Side-chain swaps in an antibody Fv against a plant RRM protein

The target is an RRM domain-containing protein from Mesangiospermae: MDCVVQNYTAGNPAPVLYVKNLAKDVIADDFYYIFGSLFGSVEAAKSGLQVKLMQEGRMRGQAFLTFPSIELAHLALNRVNGYVLKGKPMIIQFGRNPLLLKLDLVHLLYNR

The starting Fv, numbered sequentially along each chain, is: VH: QVQLQESGAEVMKPGASVKISCKATGYTSNNNYIEWVKQRPGHGLEWIGEILTGSGRTYYNEKFKGKATFTADTSSNTAYMQLSSLTSEDSAVYYCARIIIDGMYWGQGTTLTVSS VL: DIELTQSPATLSVTPGDSVSLSCRASQSVNKLLHWYQQKSHESPRLLIKYATKLESGIPSRFSGSGSGTDFTLSINSVETEDFGMYFCQQLVGKVFTFGGGTKLEIK

Every structure and binding outcome here is computed, and none is measured.

The first mutant swaps N to E at VH position 31, in CDR-H1, where the asparagine rests against target Y33. Were the binder to take on this swap, the predicted result would be weaker binding. The glutamate contacts target Y83 instead and hydrogen-bonds to it, while VL N30 loses its hydrogen bond to target H74. The new contact apparently does not repay those losses, and the starting design remains the running best.

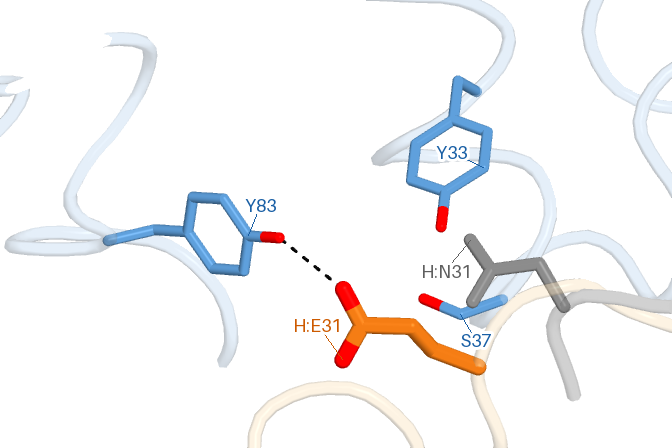
N to E at VH 31, with the old side chain gray, the new one orange, and target Y33, S37 and Y83 blue. Here and below, any dashes link polar atoms that lie close in one sampled model; the text goes by what most predictions agree on, which may be fewer bonds.

Next comes I to L at VH position 101, in CDR-H3. The isoleucine touches target F39 and L72, and its backbone hydrogen-bonds to that of target L38. Placed in the running best, the swap leaves modelled binding about where it was. Leucine keeps these contacts and adds packing against target L38, F67 and L75, so more hydrophobic contact need not bring a benefit. Isoleucine stays.

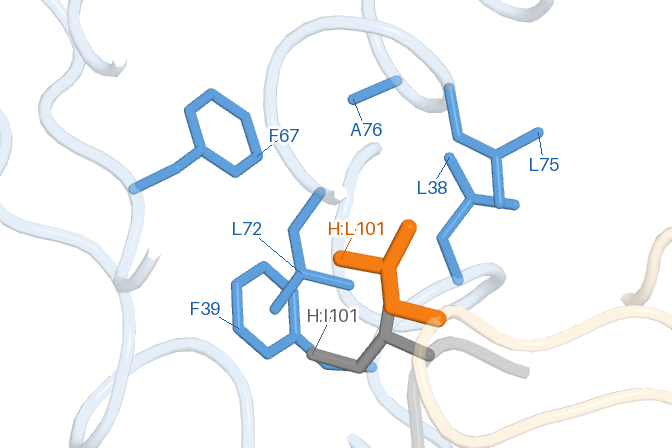
I to L at VH 101, with target L38, F39, F67, L72 and L75.

In CDR-L3, G to S at VL position 93 replaces a residue with no stable target contact. Per the model, this probably enhances recognition of the target. The serine backbone hydrogen-bonds to target R79, and neighbouring VL K94 bonds to that arginine's backbone, although their positive charges come close and VH Y33 stops packing against it. Serine is less flexible than glycine and may steady the loop. The swap joins the running best.

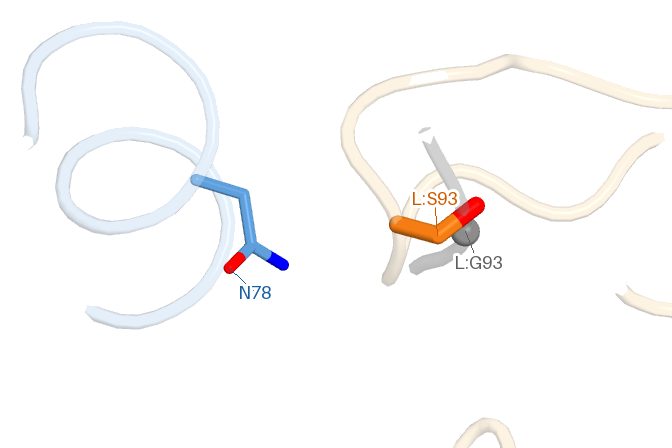
G to S at VL 93, with target N78.

The next mutant has L to R at VL position 32, in CDR-L1, where leucine lies against target E71, H74 and L75. Adopting it would bring a large predicted loss of binding. The mutant cannot be placed reliably on the target, so its contacts are unknown. Arginine might seem a natural partner for target E71, but a long, charged side chain may fit poorly against this helix. Leucine is kept.

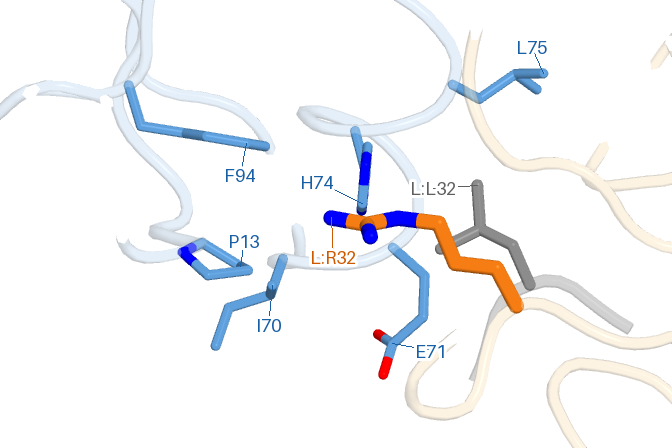
L to R at VL 32, overlaid on the earlier design's pose, with target E71, H74 and L75.

Back at VH position 101, the swap is I to R. In the running best, this isoleucine only grazes target L38. The swap leaves computed binding essentially unchanged and is not carried forward. Arginine touches target F39 and makes the backbone bond to target L38 seen earlier with isoleucine and leucine. A bond that needs no particular side chain may explain this tolerance.

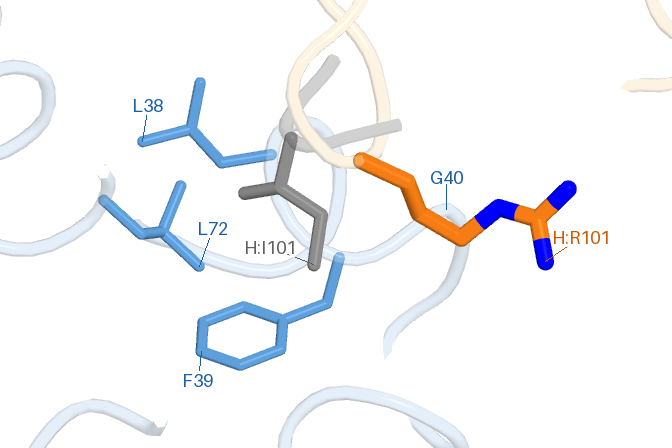
I to R at VH 101, with target L38, F39, G40 and L72.

Two swaps now come together: G to S at VH position 54 and L to M at VL position 91. The glycine lightly brushes target Y33, and the leucine target L75 and N78. Per the model, the pair probably impairs recognition severely. Serine makes only glancing contacts and methionine packs against target L75, while hydrogen bonds from VL N30, S93 and K94 disappear. Those losses may explain the result, but neither swap can be blamed alone. Both are dropped.

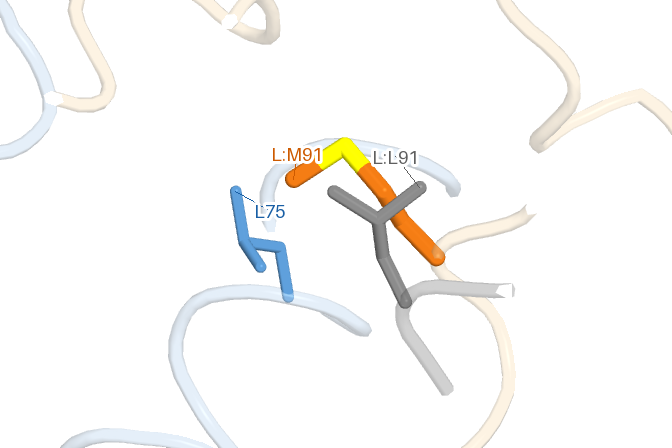
L to M at VL 91, with target L75.

Consider R to K at VH position 57, in CDR-H2. The arginine hydrogen-bonds to the backbone of target R79 and N81 and leans on target Y83. Were the binder to take on lysine, binding would be expected to weaken. Lysine keeps the charge but finds no lasting contact, suggesting that the site depends on arginine's flat guanidinium group and its several hydrogen-bond donors. Arginine stays.

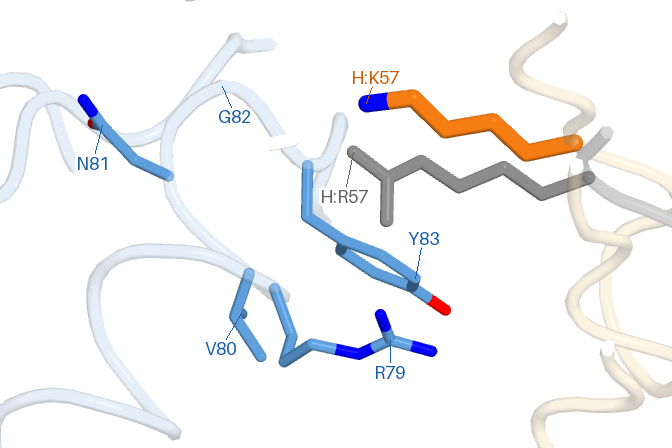
R to K at VH 57, with target R79 through Y83.

Another mutant combines N to L at VL position 30 with V to A at VL position 92. The asparagine hydrogen-bonds to target H74, while the valine touches that histidine and bonds through its backbone to target N78. Placed in the running best, the pair strongly improves predicted binding. Leucine reaches target P13, the alanine backbone bonds to target H74 and N78, and VL L91 and K94 gain bonds to target N78. A smaller side chain may let CDR-L3 settle closer, though the two contributions cannot be separated. Both are carried forward.

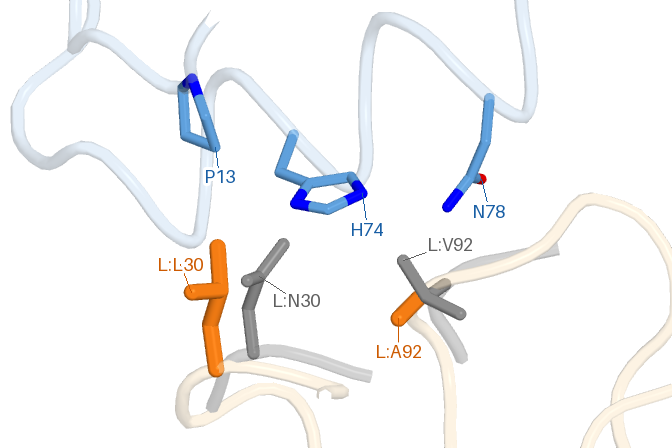
N to L at VL 30 and V to A at VL 92, with target P13, H74 and N78.

R to Y at VH position 57 again replaces the arginine that holds the backbone of target R79 and N81 and touches target Y83. According to the model, recognition probably suffers greatly. Tyrosine preserves the packing but neither hydrogen bond. As with lysine, the missing bonds are the likely cost, and arginine is retained.

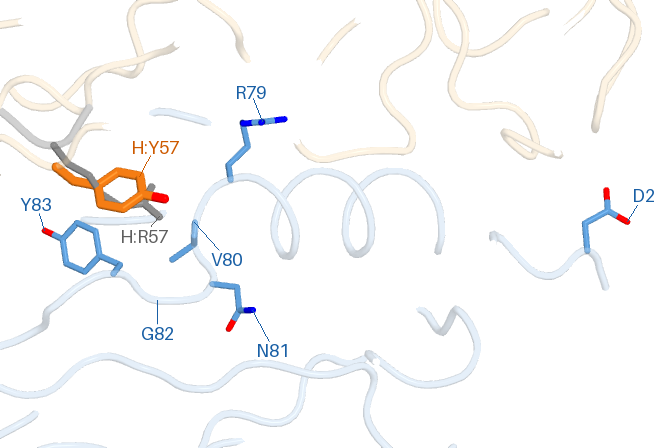
R to Y at VH 57, with target D2 and R79 through Y83.

In CDR-H3, I to L at VH position 99 alters a residue that contacts target L75. With this swap, the predicted result would be better binding. Leucine lies against target L38 and R79 instead, and VL L32 loses touch with target L75. The two side chains are equal in size, so the gain plausibly comes from where they branch. Leucine enters the running best.

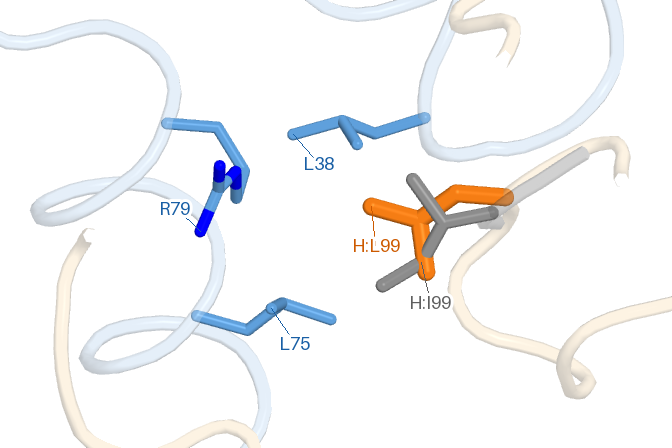
I to L at VH 99, with target L38, L75 and R79.

L to F at VH position 99 then enlarges the residue touching target L38 and R79. In the running best, this leaves modelled binding much as it was. Phenylalanine keeps both contacts and adds target L75, while VL Y50 parts from target E71. The site seems to have room for a ring without rewarding it, so leucine stays.

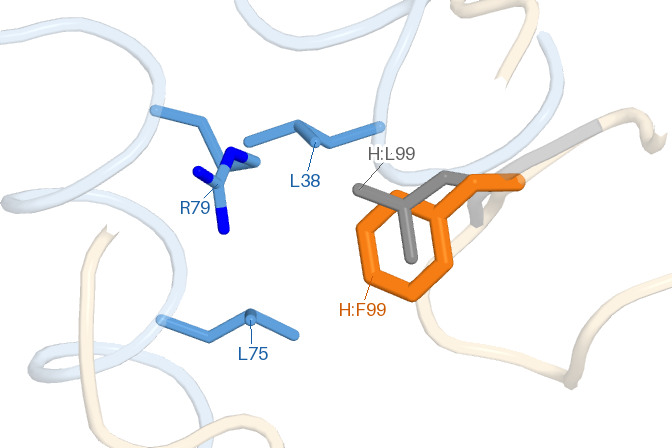
L to F at VH 99, with target L38, L75 and R79.

Next is L to F at VL position 32, where leucine now touches target E71 and H74. Per the model, this probably impairs recognition. The ring touches the same residues, so its own contacts do not explain the result. Elsewhere, VH N31 loses its hydrogen bonds to target S37 and VL K31 leaves target E71, hinting that extra bulk shifts the binder. The swap is set aside.

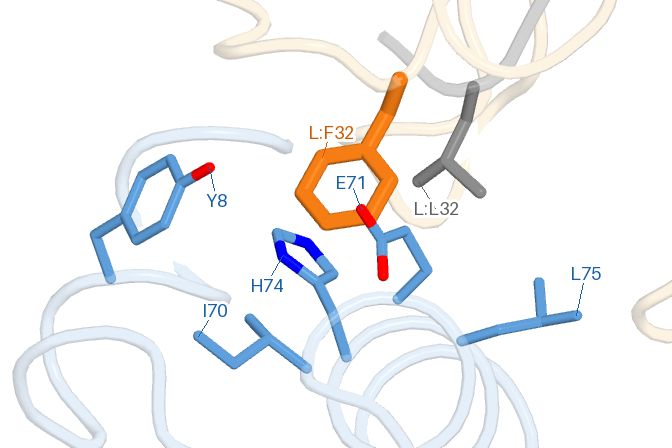
L to F at VL 32, with target E71, H74 and L75.

Y to D at VH position 33 replaces a ring lying across target S37, L38 and R79. Were the binder to adopt it, predicted binding would fall sharply. Aspartate only skims target S37 and R79, and VH N31 again loses its bonds to target S37. A negative charge near an arginine appears to be no substitute for broad aromatic packing. Tyrosine is kept.

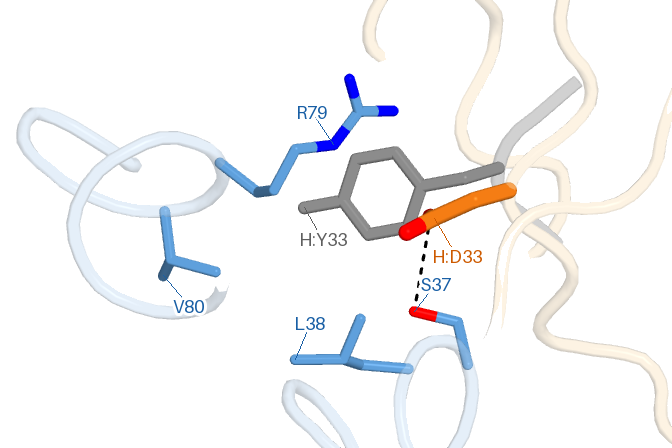
Y to D at VH 33, with target S37, L38, R79 and V80.

N to Y at VH position 31 comes with F to K at VL position 96. The asparagine touches target Y33 and hydrogen-bonds to target S37, while the phenylalanine contacts target L75 and R79. Together, the swaps shift computed binding far in the unfavorable direction. Tyrosine still touches target Y33 but loses the bonds, and lysine trades packing for a positive charge beside target R79. Either could be costly, and neither is kept.

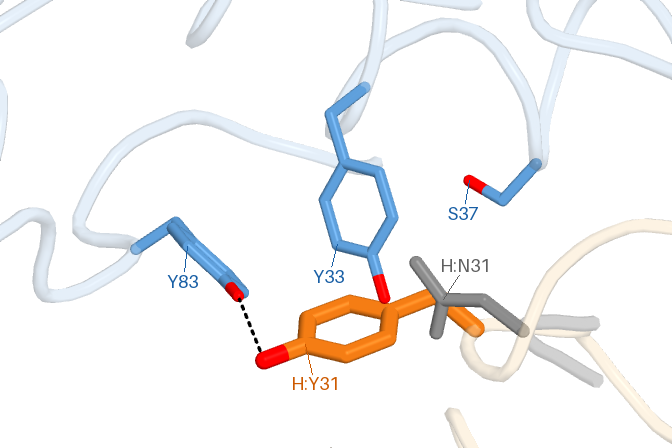
N to Y at VH 31, with target Y33, S37 and Y83.

Within VH, R to S at position 57 is paired with I to W at position 100. The arginine engages target R79, N81 and Y83, and the isoleucine touches target L38. Per the model, the pair probably weakens recognition. Tryptophan spreads over target L38, F39 and G40, but serine scarcely reaches target Y83 and makes neither backbone bond. This fits the other replacements of VH R57, although tryptophan's own effect is unknown. Both are dropped.

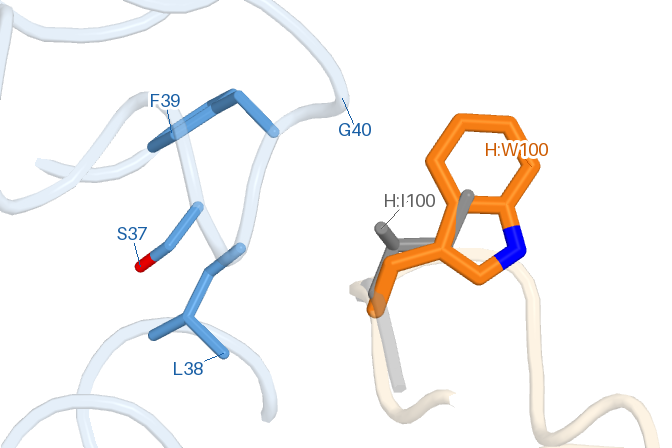
I to W at VH 100, with target S37, L38, F39 and G40.

The best design overall carries I to L at VH 99, N to L at VL 30, V to A at VL 92 and G to S at VL 93. It has a confidently modelled interface and is predicted to bind far better than the start.

Its sequence is: VH: QVQLQESGAEVMKPGASVKISCKATGYTSNNNYIEWVKQRPGHGLEWIGEILTGSGRTYYNEKFKGKATFTADTSSNTAYMQLSSLTSEDSAVYYCARLIIDGMYWGQGTTLTVSS VL: DIELTQSPATLSVTPGDSVSLSCRASQSVLKLLHWYQQKSHESPRLLIKYATKLESGIPSRFSGSGSGTDFTLSINSVETEDFGMYFCQQLASKVFTFGGGTKLEIK

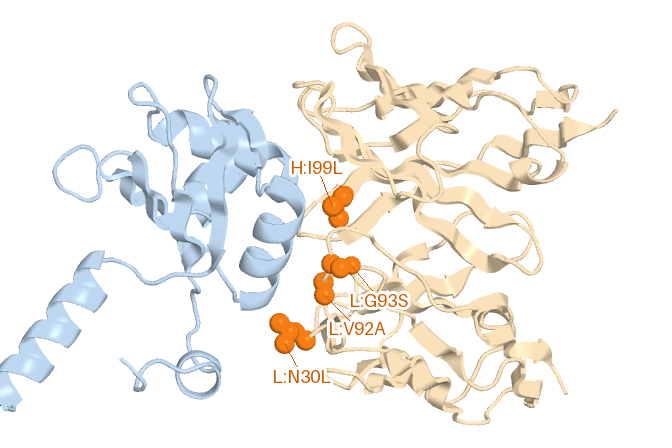
The final complex, with the target pale blue, the binder pale orange and the changed side chains as orange spheres.

The predictions favor a binder that surrounds target R79, with aromatic rings at VH 33 and VL 96, a salt bridge from VH E50, and arginine at VH 57 to hold the target backbone. They favor leucine at VH 99, with phenylalanine about as good, and asparagine at VH 31 to bond with target S37. Along target H74 and N78, they prefer a CDR-L3 that bonds largely through its backbone, with serine at VL 93 and alanine at VL 92, the latter tested only alongside leucine at VL 30. VH 101 accepts isoleucine, leucine or arginine.

The predictions argue against replacing VH R57, enlarging VL L32, or putting a negative charge at VH 31 or 33, and lysine at VL 96 is suspect too. Extra contacts alone bring no dependable gain in predicted binding, especially when established hydrogen bonds are lost along the way.